The surface covered by this antibody Fv, on an adhesin from Burkholderiaceae, consisted mostly of β-strands, with a short stretch of loop at one edge. It mixed acidic side chains and small polar ones with a few aliphatic residues and a pair of lysines. Every structure and binding outcome described here was computed in silico, and none was measured.

Target sequence: MKSLLTIALFLLPMVARAEVTSETFCFSSGSEHPINFEMRTYYDSTIKFSSAFVKYQNAKRPIPLVLDNSTSETPSEDASDQETTTWIEVFNGQATGEYEMITQGTQVSSMVYTSKKKNKKTGFVLNTSAMAEGDCKW

Starting Fv: VH: EVQLQQSGPELEKPGASVKISCKASGYTFTKYTMNWVKQSNGKSLEWIGNIRAGNGDTSYNQKFKGRATLTVDKSSSTAYMQLKSLTSEDSAVYYCARSTLTVDFLDYWGQGTTLTVSS VL: DIQMTQSPASLSASVGETVTITCRASKNIERFLAWYQQKQGKSPQLLVYNANILREGVPSRFSGSGSGTQFSLKINSLQPEDFGSYYCQHYAEDPVTFGGGTKLEIK

In silico complex, binder last:
Amino acid sequence: MKSLLTIALFLLPMVARAEVTSETFCFSSGSEHPINFEMRTYYDSTIKFSSAFVKYQNAKRPIPLVLDNSTSETPSEDASDQETTTWIEVFNGQATGEYEMITQGTQVSSMVYTSKKKNKKTGFVLNTSAMAEGDCKW
Amino acid sequence: EVQLQQSGPELEKPGASVKISCKASGYTFTKYTMNWVKQSNGKSLEWIGNIRAGNGDTSYNQKFKGRATLTVDKSSSTAYMQLKSLTSEDSAVYYCARSTLTVDFLDYWGQGTTLTVSS
Amino acid sequence: DIQMTQSPASLSASVGETVTITCRASKNIERFLAWYQQKQGKSPQLLVYNANILREGVPSRFSGSGSGTQFSLKINSLQPEDFGSYYCQHYAEDPVTFGGGTKLEIK
């Protein structure tokens, strides 16, 4: 039983095991009173599923995100892909806002949060100096 | 390869209505927002409003609310702008222009449709 | 509505010169600003978004800068194809609005 299970476990995970990749982004708003958050995204290539959360600097818990939209375009034959991803922020069972991120290759060219209650946009930029050992240190 | 092809020139009388089309190709129409922009005298640009092609949600510049109506036909990947109660002030070039769902910089523009409202 | 004040309204320059066009917003728009180029008889084309991000395929002689209420578009080493009209646009809230335009003419 253990030998057959061990062989089957190695074979089954090789065929059915998900490959999950993740990315961490440290974002900061304007300079006067910066709003800081960590965004972490996950992608399971086997089931084609994306998930994410944001964690604000002073928050005790992360806020889950639901993927709303993702597009990928190659603007010219020699250009890096441009990806636009929109995430719905969900808090207490309600959509409370949207995050939209635009990347060009490895560069983040736009990160915008739109609060549903305020109907106002807040822009963020990568804070690469905050990145430490795969986490955001503010 | 993203293209926005607009309908041809329009000549109308005061008080009439016009409907301008914008056919999209080279991208997934329902994943973007379509905007409409008026250009007067080859110079002044004014945003009329936009429509999220996937769900039909609209936002209008208050200046045009009640006279402009934005619609989409998802099956033909075509956006429409209807403008009613025309006056000579409506003589202009009208553009459709694409944006992302939530951020309104305009990355692709149609060729423009000239509207002439005769006196 | 947020008013965008663009200056100068017209500008004459020679090929090889460097020019700067400015845009002022009537309230803080963070970096929610785009720049467009419109050549005679053509539709506008996006050059810059998020105040300083060049659209892919735009020559590096173009650069955008600024945040808050003050913004600039700089064109280094003007080329013949750069002559035309330039517009700024904010997208911080509805309605989006445009600057009055700058016509860049060959001297």

Numbering runs sequentially along each chain. Binder residues and mutations carry the label VH or VL, and unlabelled residues belong to the target. In the starting model, CDR-H3 lay across T84, E100, I102 and V112, while CDR-H1 met N69 to T71. CDR-L1 covered K121 to G123, and CDR-L2 reached S109 and the loop around P75. Each mutant was built on the best design so far, called the template, and compared with it.

The first mutant was VL F32A + VL A92S. The phenylalanine, in CDR-L1, had rested against V112, K121, T122 and G123, while the alanine, in CDR-L3, only grazed K121. Carrying this pair, the binder was predicted to interact far more weakly than the template. No reliable pose emerged, so new contacts could not be read. Cutting a phenyl ring back to a methyl group probably left a hollow, although the serine may have contributed too.

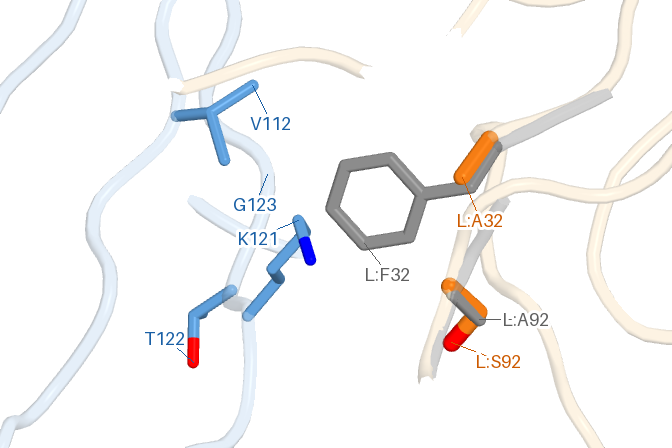
VL F32A + VL A92S, laid onto the earlier pose, by target V112 and K121 to G123, with old side chains gray, new ones orange and target residues blue. Only one of the repeated predictions is pictured each time, with dashes for its possible hydrogen bonds; the text counts only contacts that most of the models share.

VL F32L changed that same ring alone, at its seat between V112 and K121 to G123. A first look at the prediction showed a large gain in binding. The leucine touched K121 and G123, and CDR-H3 made new contacts: the backbone of VH L101 hydrogen-bonded to E100, while VH T102 leaned on E98 and bonded through its backbone to K121. A smaller but still hydrophobic side chain may have let the neighbouring loop settle closer. This mutant became the template.

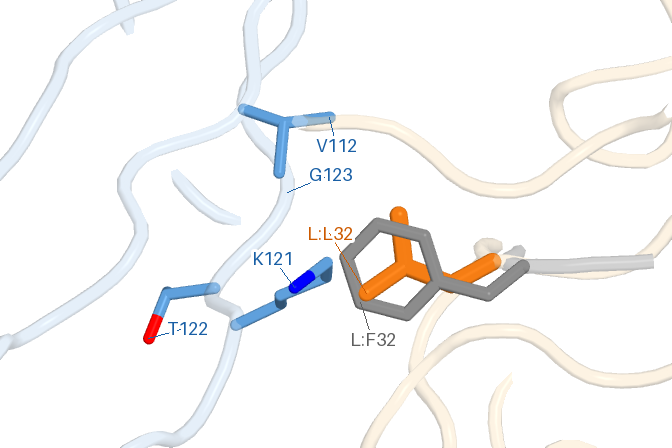
VL F32L beside target V112, K121, T122 and G123.

Next came VH L106F + VL A92K. The CDR-H3 leucine had no lasting contact with the target, and the alanine by now shared a main-chain hydrogen bond with K121. With both in place, the target was engaged better in the model than by the template. The lysine kept that bond and added one from its side chain to the K121 backbone, and VH R52 gained a salt bridge to D68. The phenylalanine stayed off the target. The lysine's reach offers a plausible explanation, but neither mutation was tested alone, and both were carried forward.

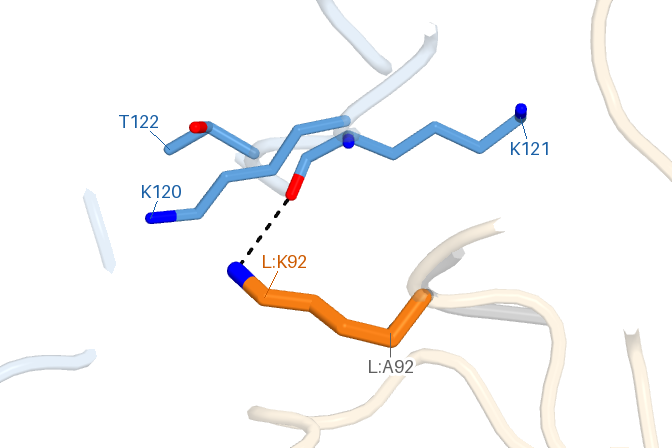
VL A92K beside target K120, K121 and T122.

VH Y32H altered a CDR-H1 tyrosine that lay against T71 and hydrogen-bonded to T71 and E73. Judged against the template, its predicted hold was neither firmer nor looser. Histidine kept the packing on T71 but lost the hydrogen bonds, and the VH R52 bridge to D68 disappeared. Exposed hydrogen bonds compete with water and often add little, so a ring against T71 may have been enough. The template stayed.

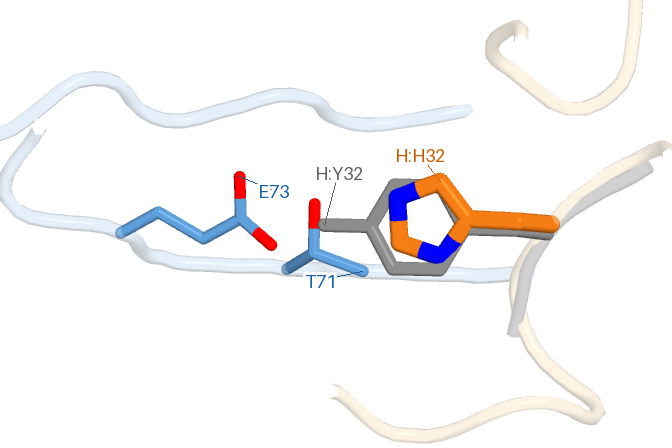
VH Y32H beside target T71 and E73.

VH N55S replaced a CDR-H2 asparagine that made no persistent contact. Carrying it, the binder formed a modelled interaction that roughly matched the template's, and the mutation was not kept. The serine was equally uninvolved. The D68 bridge again vanished at no evident cost, which suggests that it was marginal.

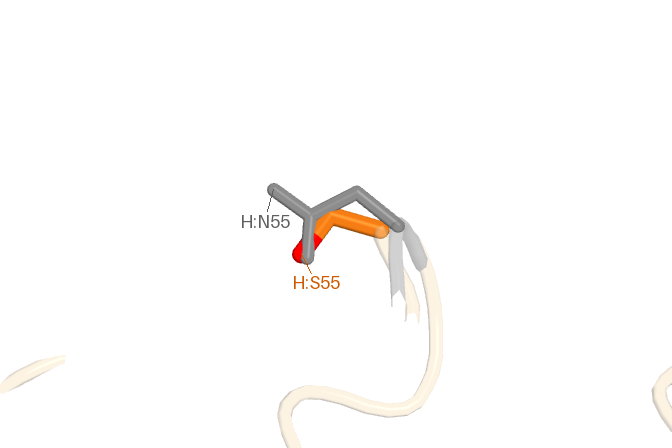
VH N55S, with no target residue near enough to be drawn.

VH Y32H + VL R31I again replaced the tyrosine bonded to T71 and E73, together with a CDR-L1 arginine that just brushed V125. On prediction, the pair seemed neutral for binding. Histidine stayed on T71, isoleucine settled against G123, and VL L32 reached V112. VL N50 traded its bond to the S109 backbone for one to S110, and the D68 bridge was lost. The gains and losses were apparently small or offsetting, and the template was retained.

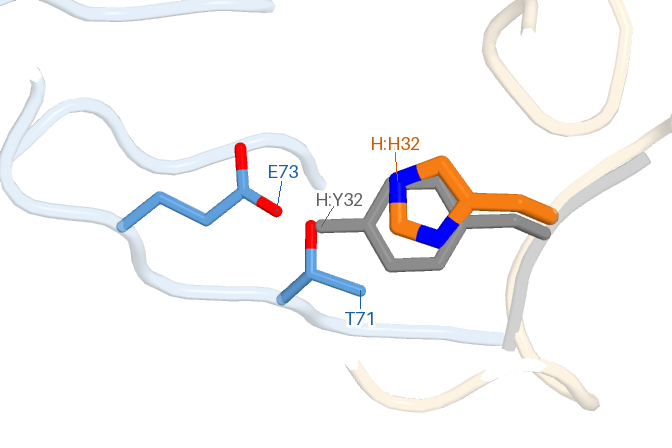
VH Y32H, from the double mutant, beside target T71 and E73.

VH Y27K changed a CDR-H1 tyrosine that had only fleeting contact with E73. With the lysine in place, the modelled target was engaged about as well as by the template, which remained in use. The lysine found no stable partner, and VH K31 lost its hydrogen bond to the S70 backbone. A positive charge near an acid can look promising, but this one never formed a salt bridge.

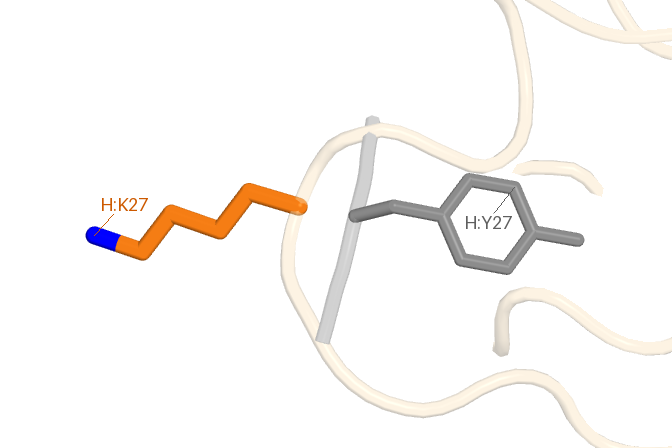
VH Y27K, with the old binder laid onto the new pose and no target residue within drawing range.

The next mutant was VH L101V + VH F105M + VL Y49R + VL E56D. In CDR-H3, the leucine had packed against N69 and T86 and bonded through its backbone to E100, and the phenylalanine had covered I102. The framework tyrosine had both rested on and hydrogen-bonded to S109, while the CDR-L2 glutamate touched P75 and A79 and bonded to Q104. Set against the template, this mutant's predicted grip was looser, and it was dropped.

Valine retained only N69, methionine left I102, arginine kept the S109 bond without the packing, and aspartate lost A79. VL N50 and VL I53 also let go of S109, and the D68 bridge went. Reduced packing across the site was the likely cause, with no single mutation identifiable as responsible.

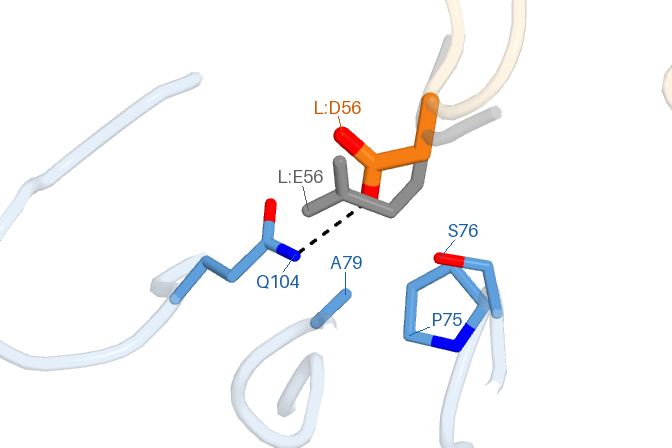
VL E56D beside target P75, S76, A79 and Q104.

VH K31R + VH L101S changed the CDR-H1 lysine, which lay along N69 and T71 with hydrogen bonds to N69 and S70, and the leucine seated on N69 and T86. Carrying these, the binder had a much weaker computed interaction than the template and was set aside. Arginine reproduced the lysine's contacts. Serine hydrogen-bonded to T86 but gave up the packing, the backbones of VH S101 and VH T102 no longer bonded to E100, and the D68 bridge was absent. Suspicion therefore falls on the serine: as with valine, a shorter side chain may have supported the loop poorly.

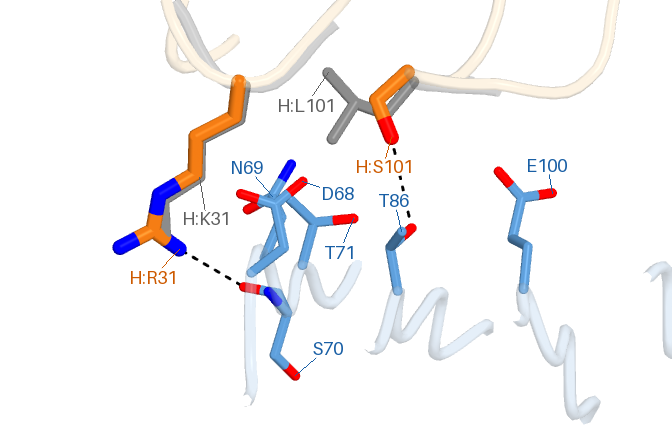
VH K31R + VH L101S beside target D68 to T71, T86 and E100.

VH T102L + VL Y49L + VL N50H + VL E56V involved two regions. The threonine had touched E98 and hydrogen-bonded to E100 and K121, the tyrosine and asparagine had bonded to S109, and the glutamate had met P75, A79 and Q104. In brief, the combination was predicted to hurt binding severely, and it was discarded. The model could not place it with confidence. Leucine and valine cannot make side-chain hydrogen bonds, so several polar partners may have been left unsatisfied at once.

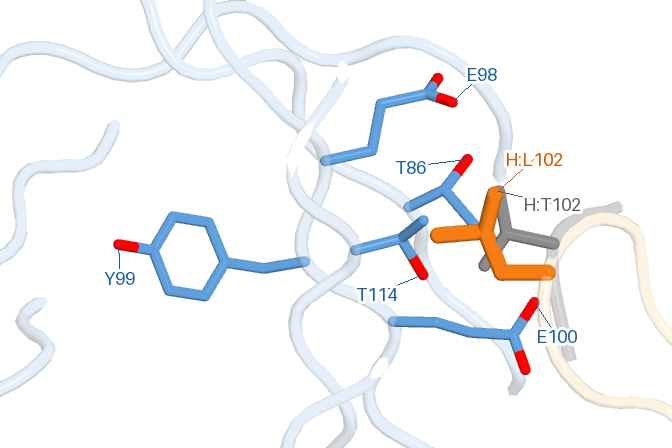
VH T102L beside target T86, E98, Y99, E100 and T114.

VL Y49S changed only the framework tyrosine that lay on S109 and hydrogen-bonded to it. With serine there, the target was predicted to be engaged far worse than by the template, which stood. No dependable pose was found. Serine keeps a hydroxyl but lacks the ring that provides reach and packing surface. Since this was a single mutation, it showed that a framework position could be critical to the modelled interface.

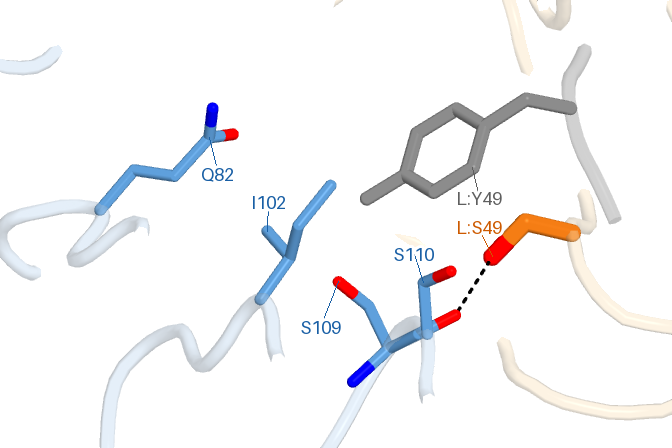
VL Y49S beside target Q82, I102, S109 and S110.

VH R98E + VH T102S + VL R31E + VL Y49F followed. VH R98, at the base of CDR-H3, had formed a salt bridge with E73, and the threonine had contacted E98, E100 and K121. VL R31 had skimmed V125, and the tyrosine had engaged S109. Relative to the template, the expected hold was far looser, and the mutant was abandoned. Its pose was too uncertain to interpret. Placing a glutamate opposite E73 plausibly turned attraction into repulsion, but the lost threonine methyl, the lost tyrosine hydroxyl and the other charge reversal could all have mattered.

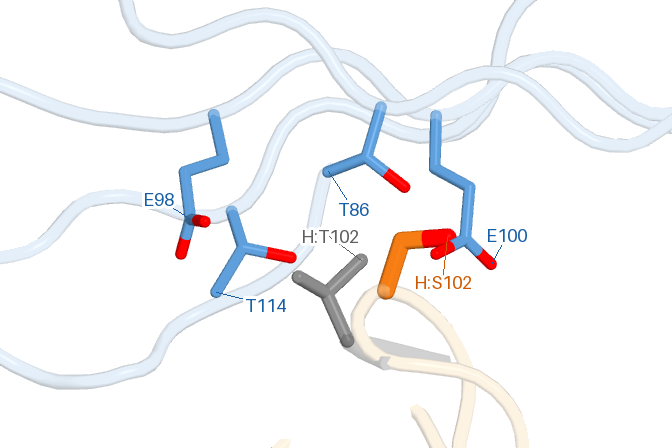
VH T102S, laid onto the earlier pose, beside target T86, E98, E100 and T114.

VH Y32H + VH D107Q + VL R31I + VL D94P revisited the tyrosine at T71 and E73 and the arginine near V125. It also changed a CDR-H3 aspartate that sat close to the like-charged E73, and a CDR-L3 aspartate that hydrogen-bonded to N119. Carrying all four, the binder formed a stronger predicted interaction than the template and replaced it.

Glutamine removed the charge near E73 and lightly touched Q82, while proline rested against N119. The histidine, the isoleucine and the accompanying shifts in contacts matched the earlier double mutant. Because that pair had been neutral, the gain probably needed VH D107Q, VL D94P or both. Relief of repulsion and a stiffer CDR-L3 are both reasonable explanations.

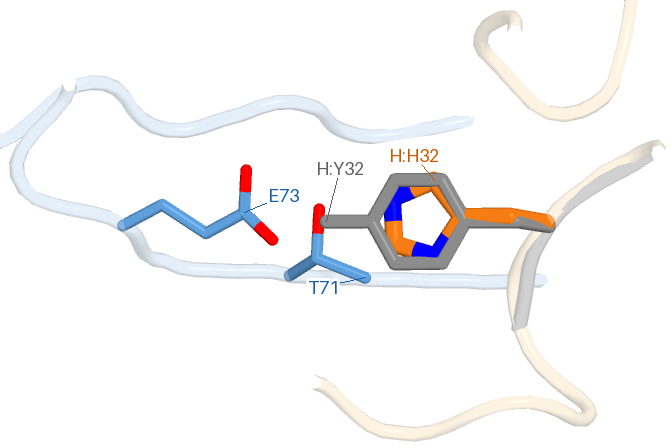
VH Y32H, from the quadruple mutant, beside target T71 and E73.

VL E30D + VL E56G shortened two glutamates. The first, in CDR-L1, had touched T122 and bonded to the G123 backbone, and the second had lain against P75, A79 and Q104. The computed effect on binding seemed negligible, so the template was kept. Both replacements merely grazed the target, while VL Y49 gained a hydrogen bond to Q104. These rim contacts were probably worth little, or the new bond compensated for them.

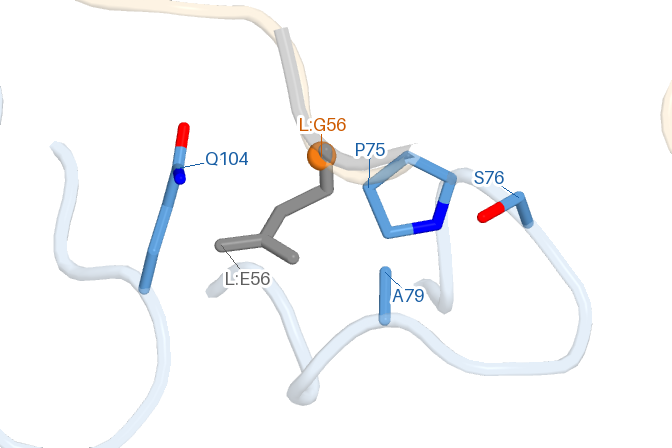
VL E56G beside target P75, S76, A79 and Q104.

The best design overall thus carried VH Y32H + VH L106F + VH D107Q and VL R31I + VL F32L + VL A92K + VL D94P. It had a confidently modelled interface and was predicted to bind far better than the starting Fv.

Final Fv: VH: EVQLQQSGPELEKPGASVKISCKASGYTFTKHTMNWVKQSNGKSLEWIGNIRAGNGDTSYNQKFKGRATLTVDKSSSTAYMQLKSLTSEDSAVYYCARSTLTVDFFQYWGQGTTLTVSS VL: DIQMTQSPASLSASVGETVTITCRASKNIEILLAWYQQKQGKSPQLLVYNANILREGVPSRFSGSGSGTQFSLKINSLQPEDFGSYYCQHYKEPPVTFGGGTKLEIK

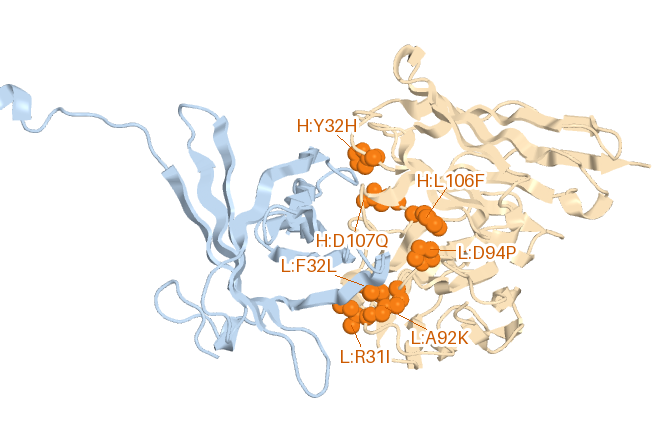
The final complex, with the target pale blue, the binder pale orange and side chains that differ from the start as orange spheres.

For this target, the predictions favored a medium-sized hydrophobic side chain at VL 32, against V112 and K121, and tyrosine at VL 49, over S109. Both rest on single mutations. Combined mutations gave less direct support to leucine at VH 101 on N69 and T86, threonine at VH 102 bonding to E100, phenylalanine at VH 105 on I102, and arginine at VH 98 opposite E73. Lysine at VL 92, reaching the K121 backbone, neutral glutamine at VH 107 and proline at VL 94 each belonged to a favored combination.

VH 27, VH 32 and VH 55, along with VL 30, VL 31 and VL 56, tolerated change in some mutants. The predictions argued against small side chains at VL 32, VL 49 and VH 101, and more tentatively against acids facing E73 or the loss of hydrogen bonds to E100.